# Editing a minibinder against an HTH cro/C1-type domain-containing protein

The target is a protein containing a cro/C1-type helix-turn-helix (HTH) domain, and the sequence shown may be only part of it. The site spans helices and loops, mixing many basic side chains with some hydrophobic and acidic ones.

Target: MTTSPSSSAQDARRALGLRLRGLRTGAGLTIRELAAELSGGRHHTRISKIENGHQLPTARDIAEWCRVTGAAGEEPDLLATLSAVDSAYVEHRRESRAGMKRVLGAHTPQRYRATKVFRIYEHNVIPGLFQTADYARAMLEFWVRFLNTPNDIDEAVSIRMERQQIVQRGGRRFVVVLEEQALRTWFGSADVQAGQLGRLLEVMALPQVSLGIIPLMRERGGVGSTGFWIFDDELVALETPSASIQVTQPAEINLYARMFEELKRSALYGREARQLIVSVLDELDR

Starting 92-residue binder: MSKEELYKKAADVIEEILEVAYEAFDNMTYDIKEKLDDLLQKIYDLLVDLGYDEKEVKDLFNQYDFDDPMQIIFLGYKILEEDPELRDTFYS

Here is the predicted structure of the unmutated complex.
């Protein structure tokens, strides 16, 4: 229910596709022959998807099918059927929209590929680029349930792990500042969190990664903020429960960069950061 | 077109598929749907040109619902996961 349109809507889409196939085959055309007759002329996979019920036609598609197959009399009924089915899929897309940003993140592959220096501040969560699969799964399971998104958790976890390739490739640099709270906030079980902290110990050994941790119970130099990512000098991204915010004005980006420098000055690095992670691991082991 | 050039072009098409599919969540207009269809056909053709069996590519594509932008995104990443050389090109 949270992941797909109703089964009657899917059945109706499939039935619409079969009717369109019937028009094509009744006219003696192969899929590629029909594709050659359509405007644009190169969409044979689209024709196959539509006829098999894996994609809705547009009103234009129906008009073109009817024109090419000589079935103008069928068009009004086909359009009425399309309208009924399409409403269910519009609603499904609306319901999925908020969940997409949580499942996939707001950052596109183009942004990651274009960025040379990532500056990442997180206050209560481990950044996705450094998550274990189990940690990512636990967090995504909450969002899928809370937002009623499609339950494609295996694929979503796989995408998050795949994006981590950017850490190892392309000569990029990652400057990361975490609050100690992010080490202590559980997603899933204590074992999942312990595995995640073990991953952070591995990550901090990478020459392209600088990891700072702002300790609890210490006077701070900088005021805490919601988490944000700075991509080179071009973009700042933040997440709220209702929106993904992108900041592109240079003066505003500079403000986040200055805040990031304050947060860096509050953080522990090297051996001190490692010792803090190990102390949290020891507490979880109890 | 050399195999290296095919991989570079395929990586660029996958990037664009992912970009446009992200946009489709906000506003699935006719123009966006048509652009996605064109891009999906391009990557299909590039995979066949790279030497993949057309039936296998068709079967892969048929596992995904193209009315759902999230499903299109899953397909884009699945292609990267299944081809190590394409994957290396994409993340270089």
């Amino acid at each position: 229910m949270t992941t797909s349109p109703s089964s009657s809507a899917q059945d109706a889409r499939r039935a619409l596709g079969l009717r369109l196939r019937g028009l094509r085959t009744g006219a003696g055309l192969t899929i590629r022959e029909l594709a050659a007759e359509l405007s644009g002329g190169r969409h044979h996979t689209r024709i196959s998807k539509i006829e098999n019920g894996h994609q809705l036609p547009t009103a234009r598609d129906i008009a073109e099918w009817c024109r090419v197959t000589g079935a103008a009399g069928e068009e009004p009924d086909l359009l009425a059927t399309l309208s009924a089915v399409d409403s269910a899929y519009v609603e499904h897309r609306r319901e999925s929209r908020a969940g997409m940003k949580r499942v996939l993140g707001a950052h596109t592959p183009q942004r990651y590929r274009a960025t040379k220096v990532f500056r990442i501040y997180e206050h209560n969560v481990i950044p996705g680029l450094f998550q274990t699969a189990d940690y990512a799964r636990a967090m995504l399971e909450f969002w899928v349930r809370f937002l009623n998104t499609p339950n494609d958790i295996d694929e979503a976890v796989s995408i998050r792990m795949e994006r981590q390739q950017i850490v190892q490739r392309g000569g990029r640099r990652f400057v990361v500042v975490l609050e100690e709270q992010a080490l202590r906030t559980w997603f899933g079980s204590a074992d999942v969190q312990a595995g995640q902290l073990g991953r952070l110990l591995e990550v901090m050994a990478l020459p392209q990664v600088s990891l700072g941790i702002i300790p609890l119970m210490r006077e701070r130099g900088g005021v805490g903020s919601t988490g944000f990512w700075i991509f080179d000098d071009e973009l700042v991204a933040l997440e709220t429960p209702s929106a993904s915010i992108q900041v592109t004005q240079p003066a505003e980006i500079n403000l986040y960069a200055r805040m990031f420098e304050e947060l860096k000055r509050s953080a522990l690095y090297g051996r001190e950061a490692r010792q803090l992670i190990v102390s949290v691991l020891d507490e979880l082991d109890r | 077109m050399s195999k290296e050039e095919l991989y570079k072009k395929a990586a660029d098409v996958i990037e664009e598929i992912l970009e446009v599919a992200y946009e489709a969540f906000d506003n699935m207009t006719y123009d966006i749907k048509e652009k996605l269809d064109d891009l999906l056909q391009k990557i299909y053709d590039l995979l066949v040109d790279l030497g993949y069996d057309e039936k296998e590519v068709k079967d892969l594509f048929n596992q995904y619902d193209f009315d759902d932008p999230m499903q299109i995104i899953f397909l884009g990443y699945k292609i990267l996961e299944e081809d190590p050389e394409l994957r290396d090109t994409f993340y270089s």

Every structure and outcome here comes from computational prediction, with no binding measured. Each step edits the running best and is compared with it.

## Step 1: E15Q, D26E, Q41D

With E15Q, D26E and Q41D, computed binding goes down sharply. Originally, binder Glu15 forms a salt bridge with target Arg113, Asp26 only grazes target Arg97, and Gln41 hydrogen-bonds to target His44 and Thr45. The variant cannot be placed reliably, so losing those polar links is only a possible cause. The starting design stays.

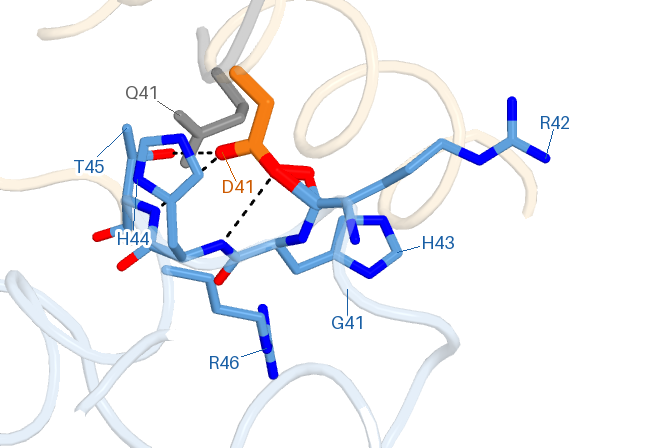
Q41D beside target His44 and Thr45, with the old side chain gray, the new one orange and target residues blue. In every panel, a dashed line is a polar contact in that particular model; only those that persist from model to model count as bonds in the text.

## Step 2: E19D, F25L

The helix 1 pair E19D and F25L is predicted to be damaging and is dropped. Binder Glu19 hydrogen-bonds to target Thr108 and the Gln110 backbone, while Phe25 rests on target Arg97 and Met100. Both replacements are smaller, but there is no trustworthy complex to inspect, and neither can be blamed alone.

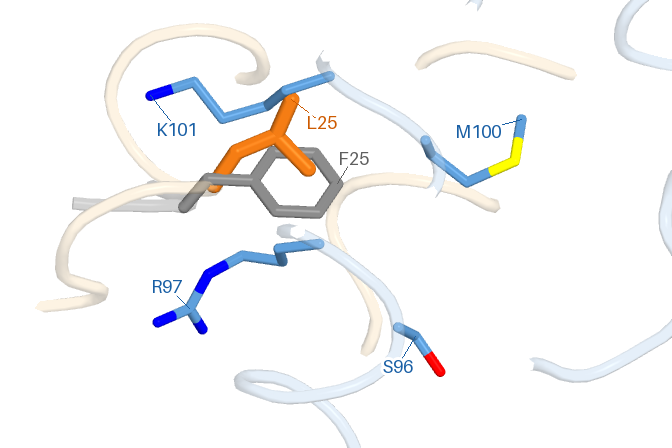
F25L near target Arg97, Met100 and Lys101.

## Step 3: E19D, L40S, K58L

Combining E19D with L40S and K58L sends computed binding up. The shorter binder Asp19 gives up target Thr108 but still holds Gln110. In helix 2, Ser40 brushes target Thr45 and Lys49, where leucine made no lasting contact. In helix 3, Leu58 lies against target Thr45, whereas lysine only skimmed Ser48.

Removing a positive charge may suit this basic region, though the three effects cannot be separated. All three edits carry forward.

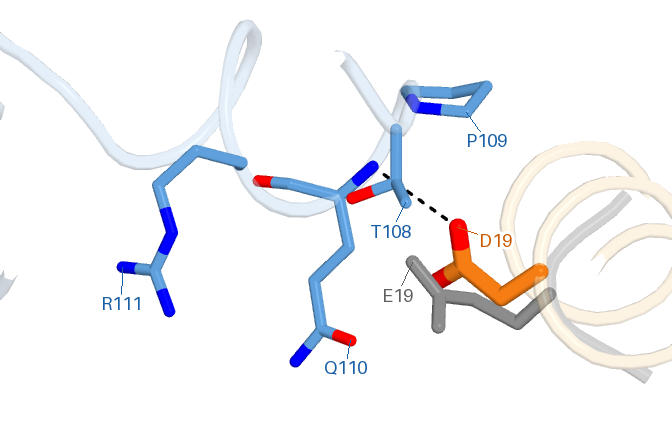
E19D alongside target Thr108, Pro109 and Gln110.

## Step 4: D83Q

The loop edit D83Q is predicted to be severely damaging, so binder Asp83 stays. Neither side chain has a steady target partner. Contacts shift elsewhere, with binder Phe25 leaving target Leu104, for example, but they do not explain so large a drop. The aspartate might support the loop's shape or the binder's negative charge.

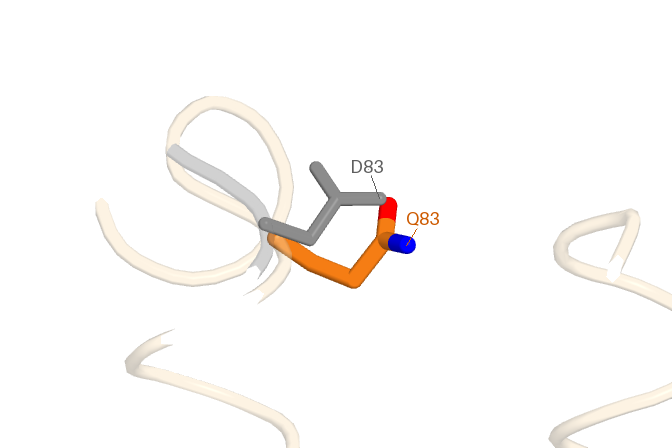
D83Q, with no target residue near enough to draw.

## Step 5: F66W, M70A

F66W and M70A together are predicted to be advantageous, and both join the running best. Binder loop residue Trp66 keeps phenylalanine's packing against target Lys49 and Gln55 and its backbone hydrogen bond to His54. The larger side chain also packs against that histidine.

In helix 4, Ala70 largely withdraws from target Met100 and Leu104, while binder Phe74 picks up Leu104. Trimming the methionine may make room for that ring.

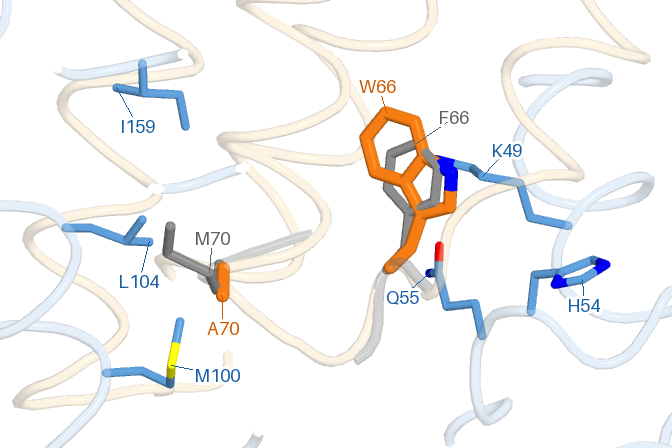
F66W and M70A with target Lys49, His54, Gln55, Met100 and Leu104.

## Step 6: S40A

S40A is predicted to be tolerated, with essentially no change. Alanine cannot make binder Ser40's hydrogen bond to target Lys49, which suggests that this bond contributes little. The running best keeps serine.

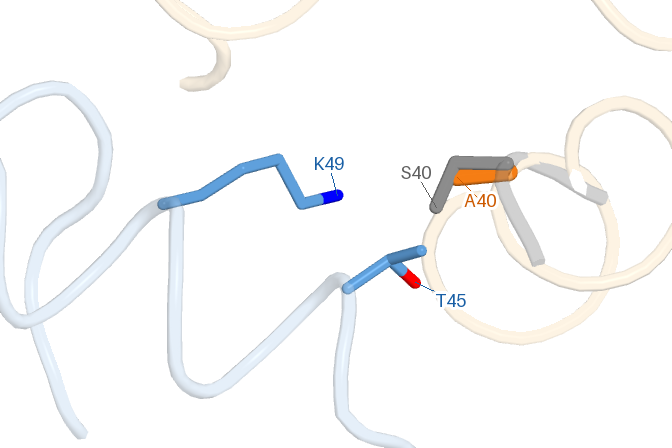
S40A next to target Thr45 and Lys49.

## Step 7: Y22H, L58K

After Y22H and L58K, computed binding falls steeply, and neither edit is kept. Binder Tyr22 sits against target Thr108 and Pro109 and hydrogen-bonds to Arg163 and the Leu104 backbone. Histidine may be too short to span these partners, while L58K returns a positive charge to the position touching target Thr45. The variant's placement is too uncertain to check either idea.

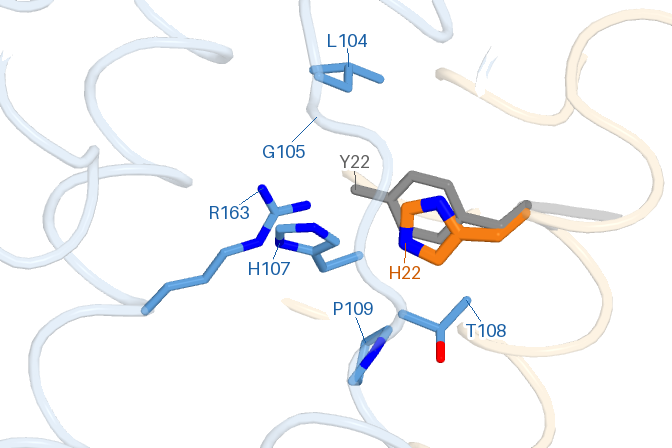
Y22H, laid onto the earlier design's pose, among target Leu104, Thr108, Pro109 and Arg163.

## Step 8: D67K

The charge reversal D67K is predicted to be highly damaging. Binder loop residue Asp67 forms a salt bridge with target Arg13 and a hydrogen bond to the Leu56 backbone. Lysine touches target Leu56 and Tyr89 but loses both links, and binder Tyr22 loses hydrogen bonds too. The acid probably anchors this loop, and it stays.

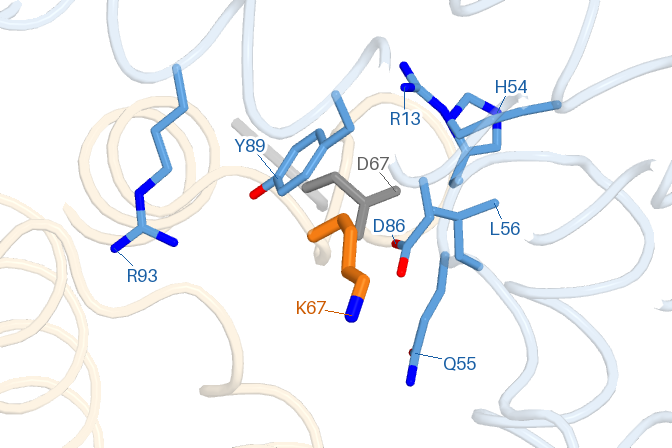
D67K amid target Arg13, Leu56, Tyr89 and Arg93.

## Step 9: A11F, E15D

A11F with E15D brings computed binding down, so both are discarded. Binder Ala11 grazes target Arg113, but the bulkier Phe11 finds no stable partner. Asp15 keeps the salt bridge to that arginine without glutamate's packing against it. Binder Asp12 and Asp19 also lose target Arg113 and Gln110, respectively, suggesting that helix 1 sits less snugly.

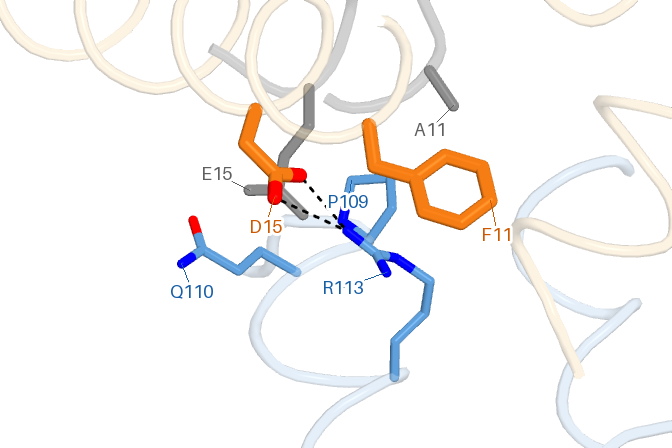
E15D and A11F near target Pro109, Gln110 and Arg113.

## Step 10: F25L, F61Y

When F25L is paired with F61Y, computed binding goes up, and both carry forward. Binder Leu25 retains target Lys101 while releasing Arg97 and Met100. In helix 3, Tyr61 settles against target Thr45, which phenylalanine hardly reached. These contacts do not clearly explain the gain. F25L was also in step 2's losing pair, so the accompanying edits seem to matter.

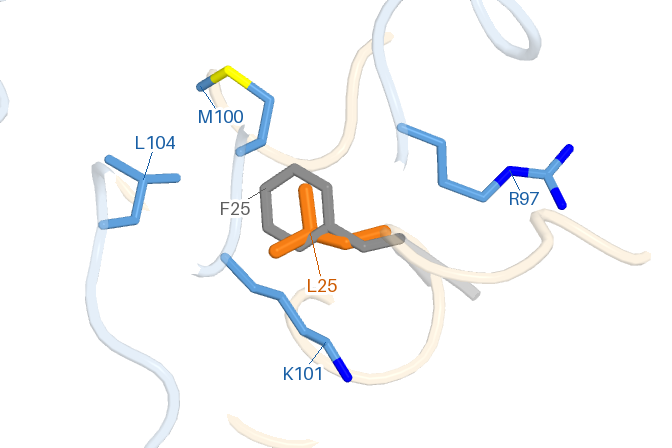
F25L with target Arg97, Met100, Lys101 and Leu104.

## Step 11: L18E, D65E, R87D

The trio L18E, D65E and R87D is predicted to be very damaging and is rejected. Beforehand, binder Leu18 covers target Pro109, Asp65 pairs with target Arg13, and Arg87 pairs with target Glu162 despite nearby Arg169. No dependable complex emerges afterward. Putting charge into a hydrophobic contact and facing one acid with another are both plausible costs.

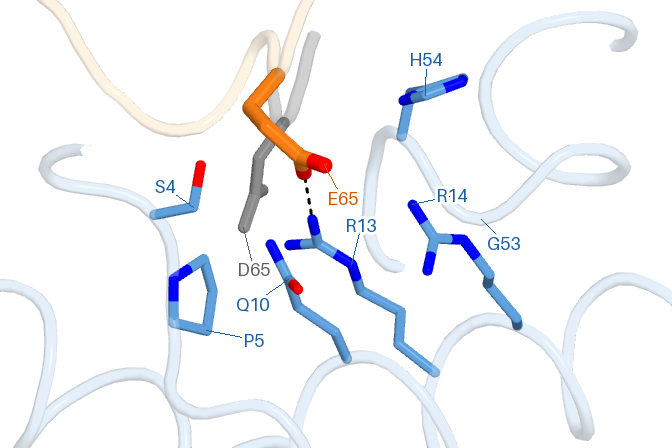
D65E near target Gln10, Arg13 and Arg14.

## Step 12: Q41S

Q41S alone raises computed binding and is kept. Binder Ser41 makes fewer hydrogen bonds than glutamine, but still bonds to target Thr45 and touches His43. Along the same helix, binder Glu34 gains salt bridges to target Arg42 and Arg46, while binder Asp38 loses its bond to target His43. The smaller side chain may let helix 2 settle into better charge pairing.

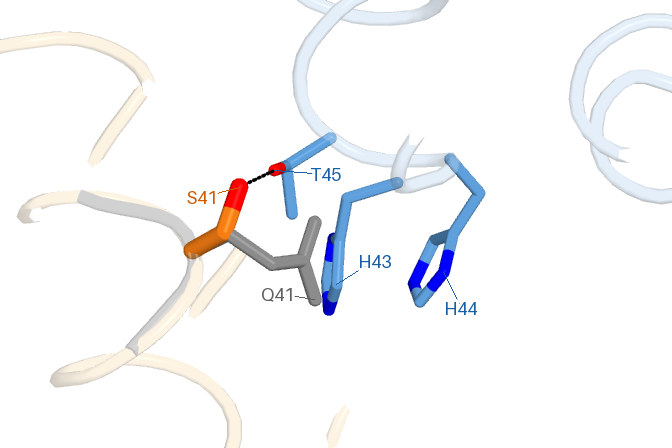
Q41S beside target His43, His44 and Thr45.

## Step 13: L25W, E34I, D68E

With L25W, E34I and D68E, computed binding drops heavily, leaving the running best unchanged. Binder Trp25 adds packing against target Met100, and Glu68 makes glancing contacts around target Arg93 where aspartate had no steady ones. Ile34, however, forfeits the salt bridges to target Arg42 and Arg46. That loss is a likely cause, though it is not tested alone.

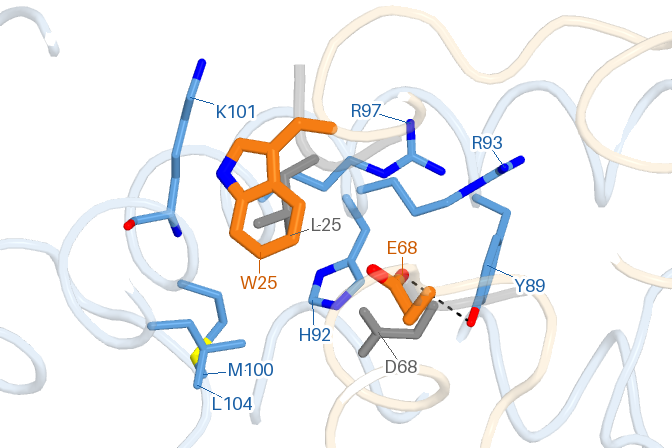
L25W and D68E with target Tyr89, Arg93, Met100 and Lys101.

## Step 14: S41Q, S92Q

The reversion S41Q plus S92Q is predicted to be damaging, and neither is retained. Binder Gln41 regains backbone partners at target His44 and Thr45, but binder Glu34 loses its salt bridges, mirroring step 12. The binder's terminal residue 92 bonds to target Arg172 through its backbone either way, so position 41 is the likelier cause.

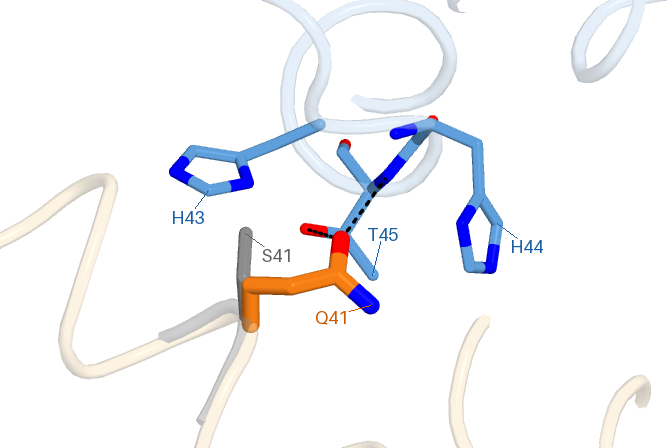
S41Q next to target His43, His44 and Thr45.

## What this target wants from a binder

The overall best is the step 12 design, carrying E19D, F25L, L40S, Q41S, K58L, F61Y, F66W and M70A. Its computed binding is far above the start's, and its interface is confidently predicted.

Final binder: MSKEELYKKAADVIEEILDVAYEALDNMTYDIKEKLDDLSSKIYDLLVDLGYDEKEVLDLYNQYDWDDPAQIIFLGYKILEEDPELRDTFYS

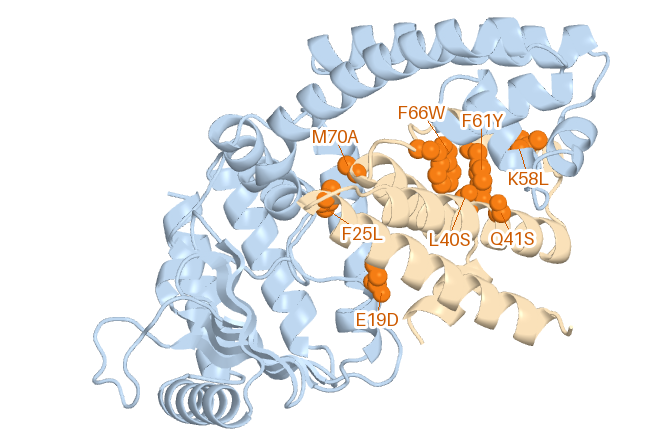
The final complex, with the target pale blue, the binder pale orange and side chains that differ from the start as orange spheres.

The predictions favor binder acids facing target arginines: Asp67 at Arg13 most clearly, then Glu34 at Arg42 and Arg46, and Glu15 at Arg113. Hydrophobic and aromatic binder residues supply the packing, with Leu18 and Tyr22 at target Pro109, Trp66 at target His54, and Phe74 and Tyr77 at target Ile159. Small side chains suit the middle of helix 2, with serine preferred to glutamine at 41 and either serine or alanine accepted at 40.

The predictions argue against lysine at binder position 67 and glutamine at 83, even though the latter lies outside the interface. With less certainty, because those edits came in groups, they also disfavor removing the acid at 15 or 34, shrinking Tyr22, and placing acids at 18 or 87.